# Designing a minibinder for a Burkholderia adenosyltransferase

The target is a Burkholderia protein annotated as ATP--cob(I)alamin adenosyltransferase; the sequence may cover only one domain.

Target sequence: MTTRTTSTPALRIFDLREFPFVLMRNETIEDGYAARWEDEMQTLLRIGMPFVMIFPAGRPEEGHEDRKQRGLWLKQNREALAAICRALISIEPEPLEREAALERAPGIERAFGVPVEVAATLDEARRIALNRMTGAAEGSLVV

The 66-residue starting binder: MSEEEKEYEEYLEYFEFLVEIAIAATGSDEIKEALRIFADEVTRSGVSLETLLEIIDILYDLLRLI

Predicted structure:
């Protein structure tokens, strides 16, 4: 039996305190984290409310097994994610890394059906996220 | 049932997914065809797990998945 609450659930890897802005907590990424990542992604899908995902700078390198597990989950759930995720926003303060991410973004967006954006700062990422939630910039691709 | 064979098959499935993403991400028909030929060759050749992981690493770096 599920009790209805007035707040969003607390998660470990994803910070929901500013929901619908969902921020990844880089410090929780360690070997074997893909299992919890998958559980928390499933929770977001079950909630079913639209959101924007924000990736802070400095994401740690993952091992092969975590990359594989997350990749296979994405393969199976790509359409469900695209139905409710309004954007994937990476924060890249370094200009060369940001330019490289911007060059990759259209291809990733084509492959996944979710808008892919790159910001230099968290404040910029929040502004982009608000625009994606309101649909004010609806000249962009929508899945 | 061999756990090593099961692990290899999962990495092959992941490799094929990365190739699918790469094909979807490019607008070049020549690159799409090259990627299909490459994926076929890797799958048919029975490369070692170590070699498959090196190939996956190269694809991952090019795609930088979320």
């Amino acid at each position: 039996m599920t009790t209805r609450t007035t707040s969003t659930p607390a998660l470990r890897i994803f910070d929901l305190r500013e929901f619908p802005f969902v921020l990844m907590r880089n410090e929780t990424i360690e070997d074997g984290y893909a299992a919890r990542w998958e559980d928390e992604m499933q929770t977001l899908l079950r909630i079913g409310m639209p959101f924007v995902m924000i990736f802070p700078a400095g994401r740690p390198e993952e091992g092969h097994e975590d990359r594989k597990q997350r990749g296979l989950w994405l393969k199976q759930n790509r359409e469900a994610l695209a139905a409710i995720c309004r954007a994937l926003i990476s924060i890249e303060p370094e200009p060369l890394e940001r330019e490289a991410a911007l060059e990759r973004a259209p291809g990733i967006e084509r492959a996944f059906g979710v808008p892919v954006e790159v910001a230099a700062t968290l404040d910029e990422a929040r502004r982009i996220a608000l625009n994606r939630m309101t649909g004010a910039a609806e000249g962009s691709l929508v899945v | 049932m061999s756990e090593e064979e099961k692990e290899y098959e999962e990495y092959l499935e992941y490799f094929e997914f990365l190739v699918e993403i790469a094909i979807a991400a490019t607008g070049s028909d020549e690159i799409k065809e090259a990627l299909r030929i490459f994926a076929d060759e890797v799958t048919r050749s029975g490369v070692s797990l170590e070699t498959l992981l090196e190939i996956i690493d190269i694809l991952y770096d090019l795609l930088r998945l979320i």

The site on the target spans two helical stretches, H64 to R78 and R104 to F112, along with loop residues R59, E61 and E62 and strand residue L88. The binder meets it with helices 1 and 3 and its C-terminal tail.

Nothing here comes from measurement: every structure and outcome is a prediction. Each round mutates the incumbent, the best design so far, and is compared with it.

## Round 1: I21W/Y60T

On helix 1, I21 packs against the target's A111 and F112; on helix 3, Y60 lies against target R67. How does this pair change predicted affinity? It lowers it sharply.

W21 adds contact with target I108, and T60 still meets R67. The contacts explain little, though tryptophan may be too bulky or threonine too small.

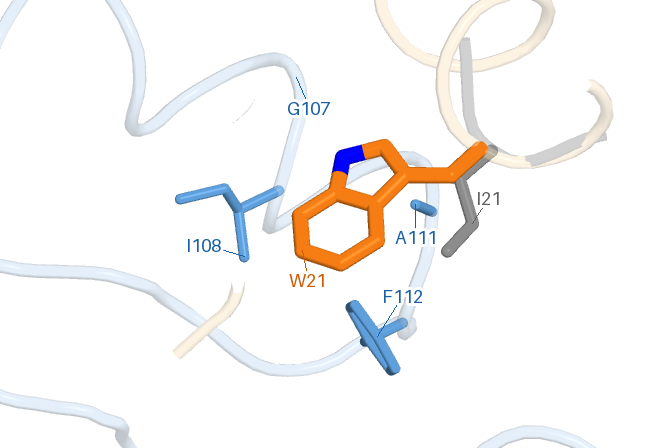
I21W near G107, I108, A111 and F112, with the old side chain gray, the new one orange and target residues blue. Each close-up shows one of several predicted models, with close polar atoms joined by dashes; the text goes by what most predictions agree on, which may be fewer bonds.

## Round 2: Y14E/F17H

Both rings sit on helix 1. Y14 covers the target's R67, K68, G71 and L72, while F17 covers G71, L74, K75 and F112. Does predicted binding go up, go down or stay flat? Far down.

The complex can no longer be modelled with confidence. Polar replacements probably suit this surface poorly, since glycine leaves room for a broad, nonpolar side chain.

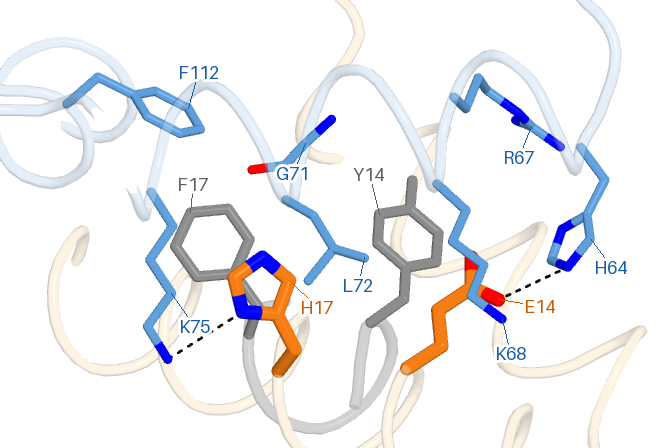
Y14E/F17H near target R67, K68, G71, L72, K75 and F112.

## Round 3: D57L

D57, on helix 3, touches and hydrogen-bonds to the target's H64. In predicted binding, is leucine an improvement or a regression? A regression.

L57 only grazes target H64 and R67, apparently giving up a polar bond for little packing.

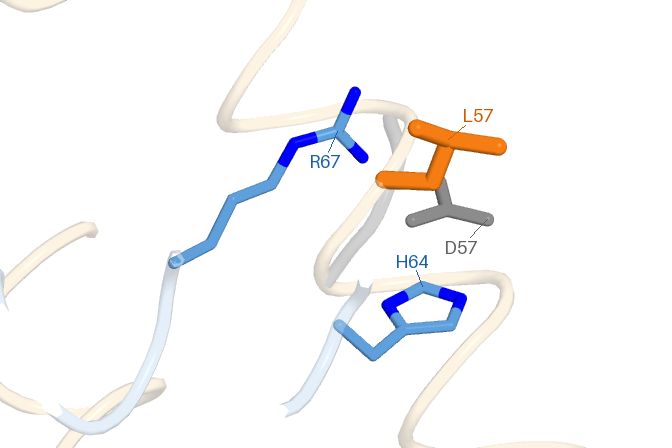
D57L beside target H64 and R67.

## Round 4: F17M/A25E

F17 rests on the target's G71, L74, K75 and F112. Further along helix 1, A25 touches target G107 and makes a backbone hydrogen bond to R110. What happens to modelled affinity? It falls steeply.

M17 loses target L74 and F112, and E25 trades alanine's contacts for a salt bridge to R110. That bridge seems a poor substitute for close packing, though either mutation could be responsible.

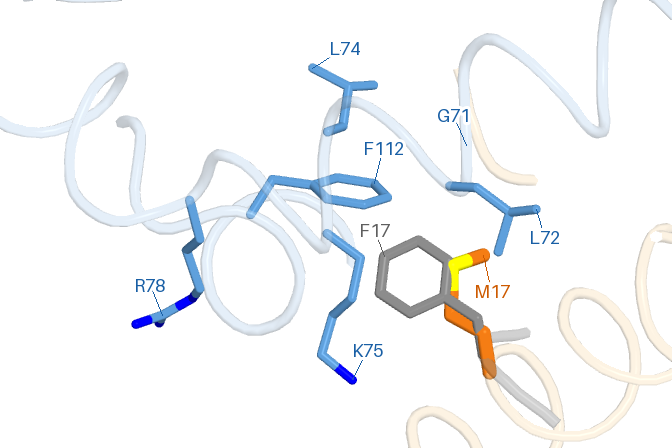
F17M near target G71, L74, K75 and F112.

## Round 5: Y11S

Y11, on helix 1, packs against the target's H64 and K68 and hydrogen-bonds to E65. Is binding expected to rise, fall or hold? It falls.

S11 makes only a hydrogen bond to target K68, and binder E10 loses its salt bridge to that lysine. Small, neutral serine likely offers too little in exchange.

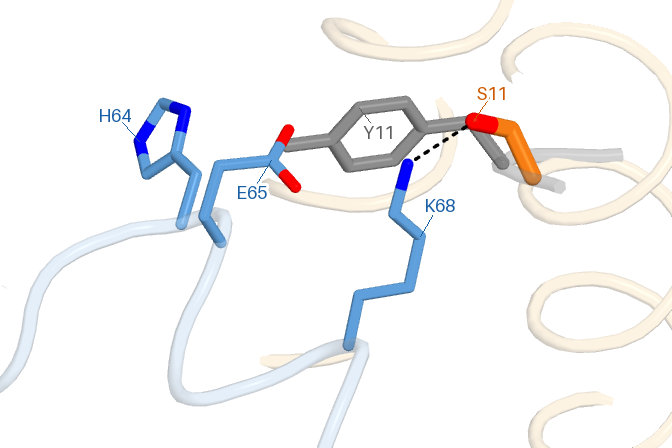
Y11S beside target H64, E65 and K68.

## Round 6: A24I/I66P

A24, on helix 1, touches the target's A111. The terminal I66 packs against target F55 and L88, with a backbone hydrogen bond to R70. Is this a predicted step forward or back? Forward, and A24I/I66P becomes the incumbent.

I24 contacts target R110 and A111 and forms a backbone hydrogen bond to R110. P66 keeps only F55, while binder L65 gains target I108. Fuller packing or a stiffer tail could explain the gain.

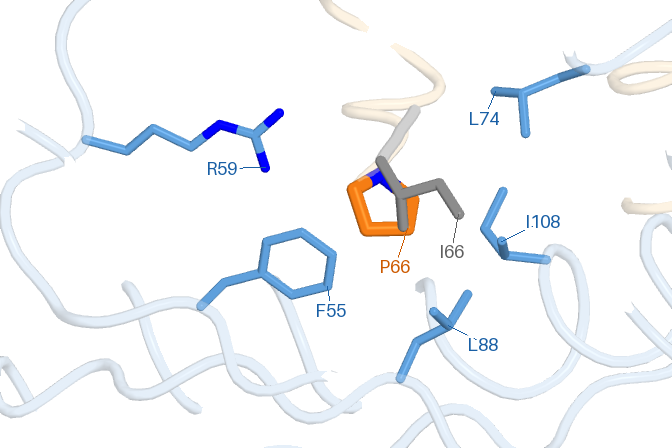
I66P near target F55, R59, L74, L88 and I108.

## Round 7: E13A/F17Q

E13, on helix 1, packs against the target's L72 and K75 and pairs with the lysine's charge. F17 covers the neighboring patch from G71 to F112. How does computed affinity respond? It drops greatly.

A13 loses the salt bridge. Q17 hydrogen-bonds to the backbone of target G71 but misses L74 and F112. Every variant lacking F17 has fared badly, which suggests the ring matters, although it never changes alone.

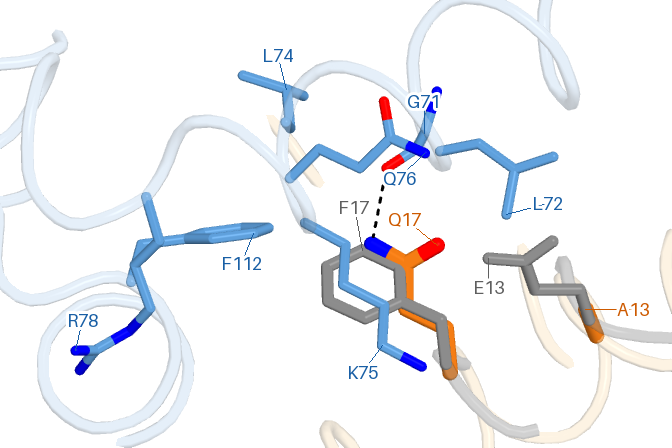
E13A/F17Q near target G71, L72, L74, K75 and F112.

## Round 8: I24K/L65F

I24 sits against the target's R110 and A111, and the tail's L65 against I108 and F112. Up, down or flat for predicted binding? About flat, so the incumbent stays.

K24 loses target R110 and approaches the like charge of R78, while F65 adds contact with L74. A loss and a gain may cancel.

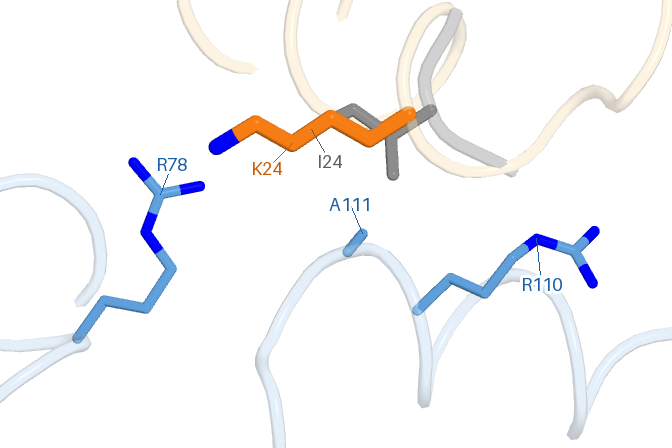
I24K near target R78, R110 and A111.

## Round 9: L49R

L49, on helix 3, has no consistent contact with the target. Does arginine improve or worsen modelled binding? It improves it, and L49R joins the incumbent.

R49 has no consistent contact either, so direct interactions do not explain the gain. The tail shifts, with P66 leaving target F55 for L88 and a backbone hydrogen bond to R70.

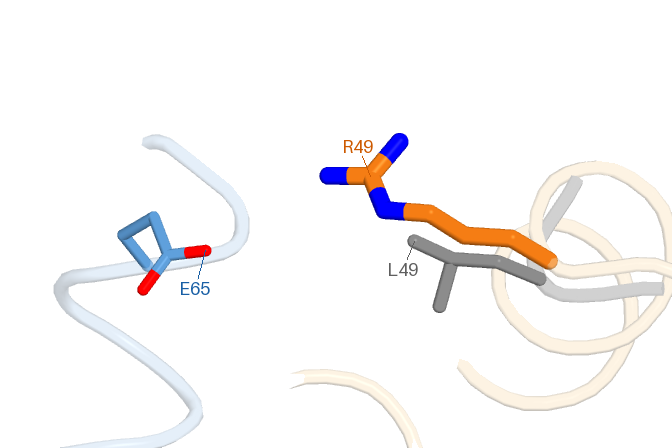
L49R shown with target E65.

## Round 10: E20D/L65E

E20, on helix 1, forms a salt bridge with the target's R78, and L65 packs against F112. What does the pair do to predicted affinity? It lowers it.

D20 loses the bridge, probably because it is shorter. The glutamate at binder position 65 only brushes target I108, plausibly because a charge suits this hydrophobic patch poorly.

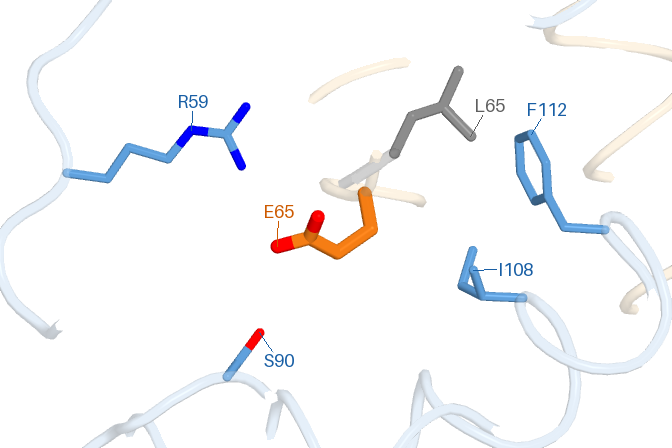
L65E near target R59, S90, I108 and F112.

## Round 11: Y14I/P66T

Y14 covers the target's R67, K68, G71 and L72. P66 packs against target L88 and F112, with backbone hydrogen bonds to R59 and R70. Which way does computed binding move, if at all? A long way down.

I14 misses target R67, and T66 keeps only the bond to R59. Isoleucine may lack the ring's breadth, and threonine may loosen the tail.

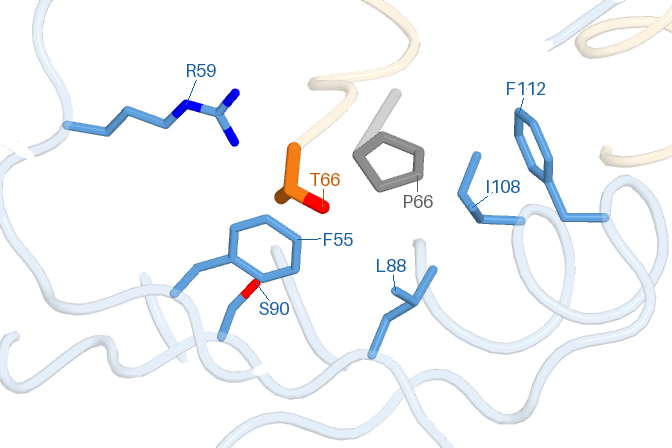
P66T near target F55, R59, L88, I108 and F112.

## Round 12: K6R/Y11D

K6, early in helix 1, makes no lasting target contact. Y11 engages the target's H64, E65 and K68. Is this variant predicted to bind better or worse? Neither; it performs on par and is not kept.

R6 stays clear of the target. D11 hydrogen-bonds to target H64 and pairs with K68, though it sits near the negative E65, which binder R49 now engages. These charge pairs may replace the ring's contribution, as serine apparently could not.

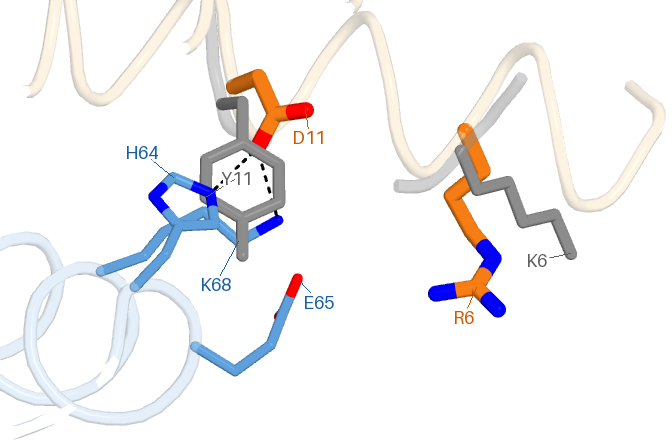
K6R/Y11D shown with target H64, E65 and K68.

## Round 13: Y11D/I21V

The incumbent still has Y11 against the target's H64, E65 and K68, and I21 against A111 and F112. How does predicted affinity change? It rises, and both mutations are carried forward.

D11 and R49 form the same charge pairs as in round 12, and V21 keeps isoleucine's partners. The comparison hints that the smaller valine fits better, but K6R also differs between the rounds, so the credit is uncertain.

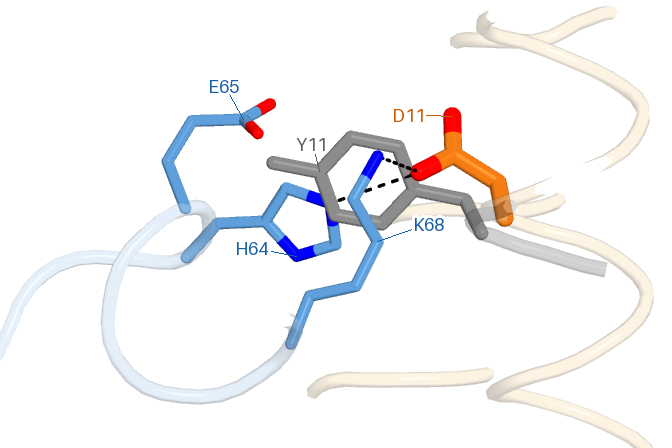
Y11D beside target H64, E65 and K68.

## Round 14: I24V/A25L

I24 packs against the target's R110 and A111, and A25 against G107; both make backbone hydrogen bonds to R110. Does modelled binding climb, sink or stay level? It sinks a long way.

V24 keeps its contacts, while L25 loses the hydrogen bond. Leucine may be too large so close to target G107, although it is not tested alone.

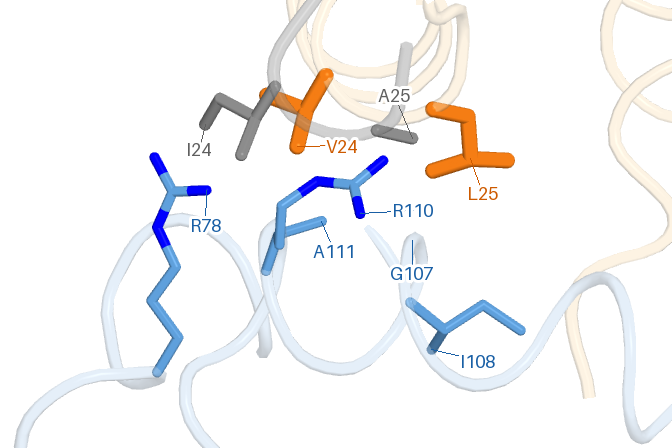
I24V/A25L near target G107, R110 and A111.

## Round 15: Y60W/R64K

Y60 lies against the target's R67. In the tail, R64 packs against target R104 and pairs with E61, close to the like charge of R67. Is this a predicted gain or loss? A loss.

W60 still meets R67, and K64 keeps only R104. Losing the E61 bridge may contribute, as may binder P66 slipping off target F112.

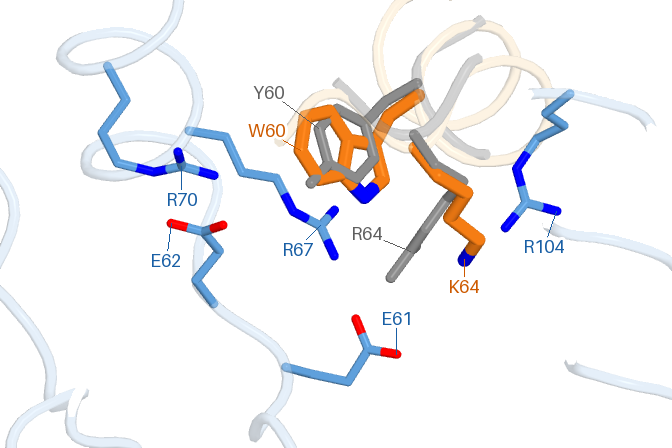
Y60W/R64K near target E61, R67, R70 and R104.

## Round 16: P66E

P66 rests on the target's L88 and F112, its backbone bonded to R70. What is glutamate expected to do to affinity? Reduce it.

E66 keeps that bond, touches target F55 and gains a salt bridge to R59, but leaves L88 and F112. Proline's compact, rigid ring seems worth more than the charge pair.

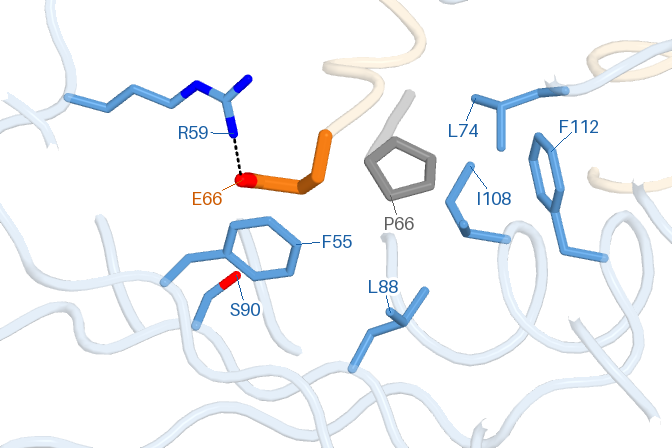
P66E near target F55, R59, L88 and F112.

## Round 17: E10H/E20Q

On helix 1, E10 forms a salt bridge with the target's K68, and E20 with R78. Is predicted binding up, down or unchanged? Sharply down.

H10 hardly reaches K68, and Q20 has no lasting contact. Removing both negative charges probably weakens attraction to this basic helix.

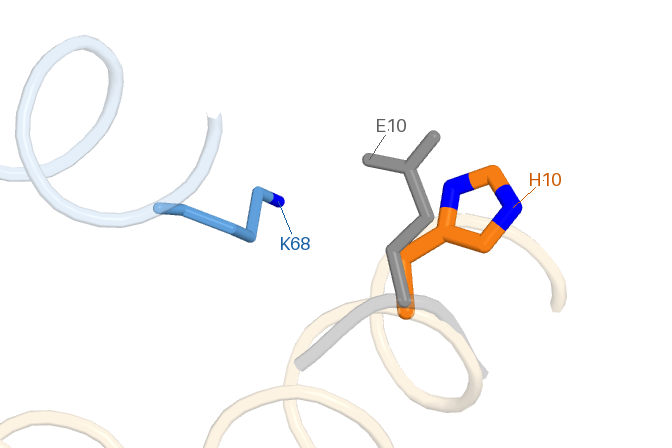
E10H beside target K68.

## Round 18: L63F/L65K

L63, ending helix 3, skims the target's R104 and I108, while L65 packs against F112. Is the result a modelled improvement or regression? A large regression.

F63 makes a backbone hydrogen bond to target R104, which K65 only brushes after leaving F112. Binder P66 loses target R70 and L88. Added bulk, a misplaced charge or both may dislodge the tail.

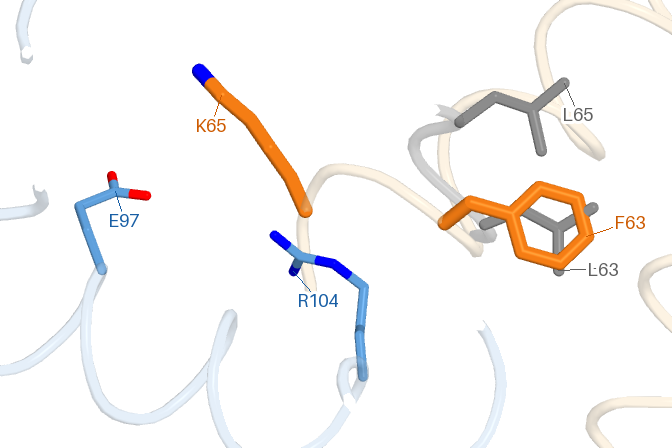
L63F/L65K near target E97 and R104, with the old binder laid onto the new pose.

## The resulting design

The best design is the round 13 incumbent, carrying Y11D/I21V/A24I/L49R/I66P. Its interface is modelled confidently, and it is predicted to bind far better than the starting binder.

Final sequence: MSEEEKEYEEDLEYFEFLVEVAIIATGSDEIKEALRIFADEVTRSGVSRETLLEIIDILYDLLRLP

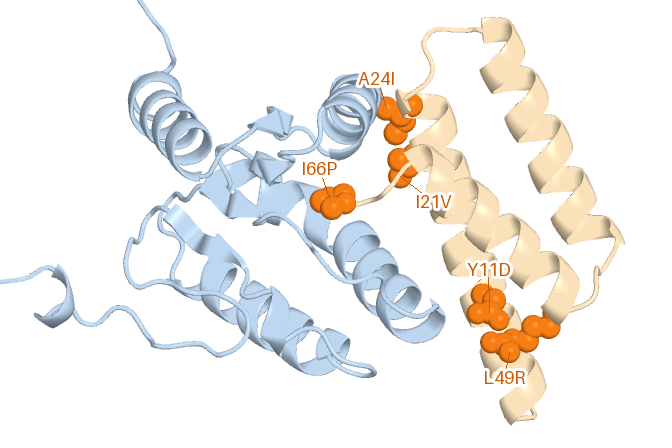
The whole final complex, with the target pale blue, the binder pale orange and side chains that differ from the start as orange spheres.

## What this target wants

The predictions favor aromatic rings at binder positions 14 and 17, covering the target's surface around G71. Against target G107 to F112, they favor valine at binder position 21, isoleucine at 24 and alanine at 25. Most of this evidence comes from paired mutations, so individual preferences remain inferences.

Around that core, they favor binder glutamates at 10, 13 and 20, facing target K68, K75 and R78. Binder position 11 accepts tyrosine or aspartate, and arginine at 49 can pair with target E65. Aspartate is preferred to leucine at 57, at least in the starting design.

In the tail, the predictions favor arginine at 64, a hydrophobic residue at 65 against target F112, and proline at 66 against target L88. They disfavor replacing the central rings, enlarging binder positions 21 or 25, removing the acidic partners, and trading the tail's hydrophobic packing for charge.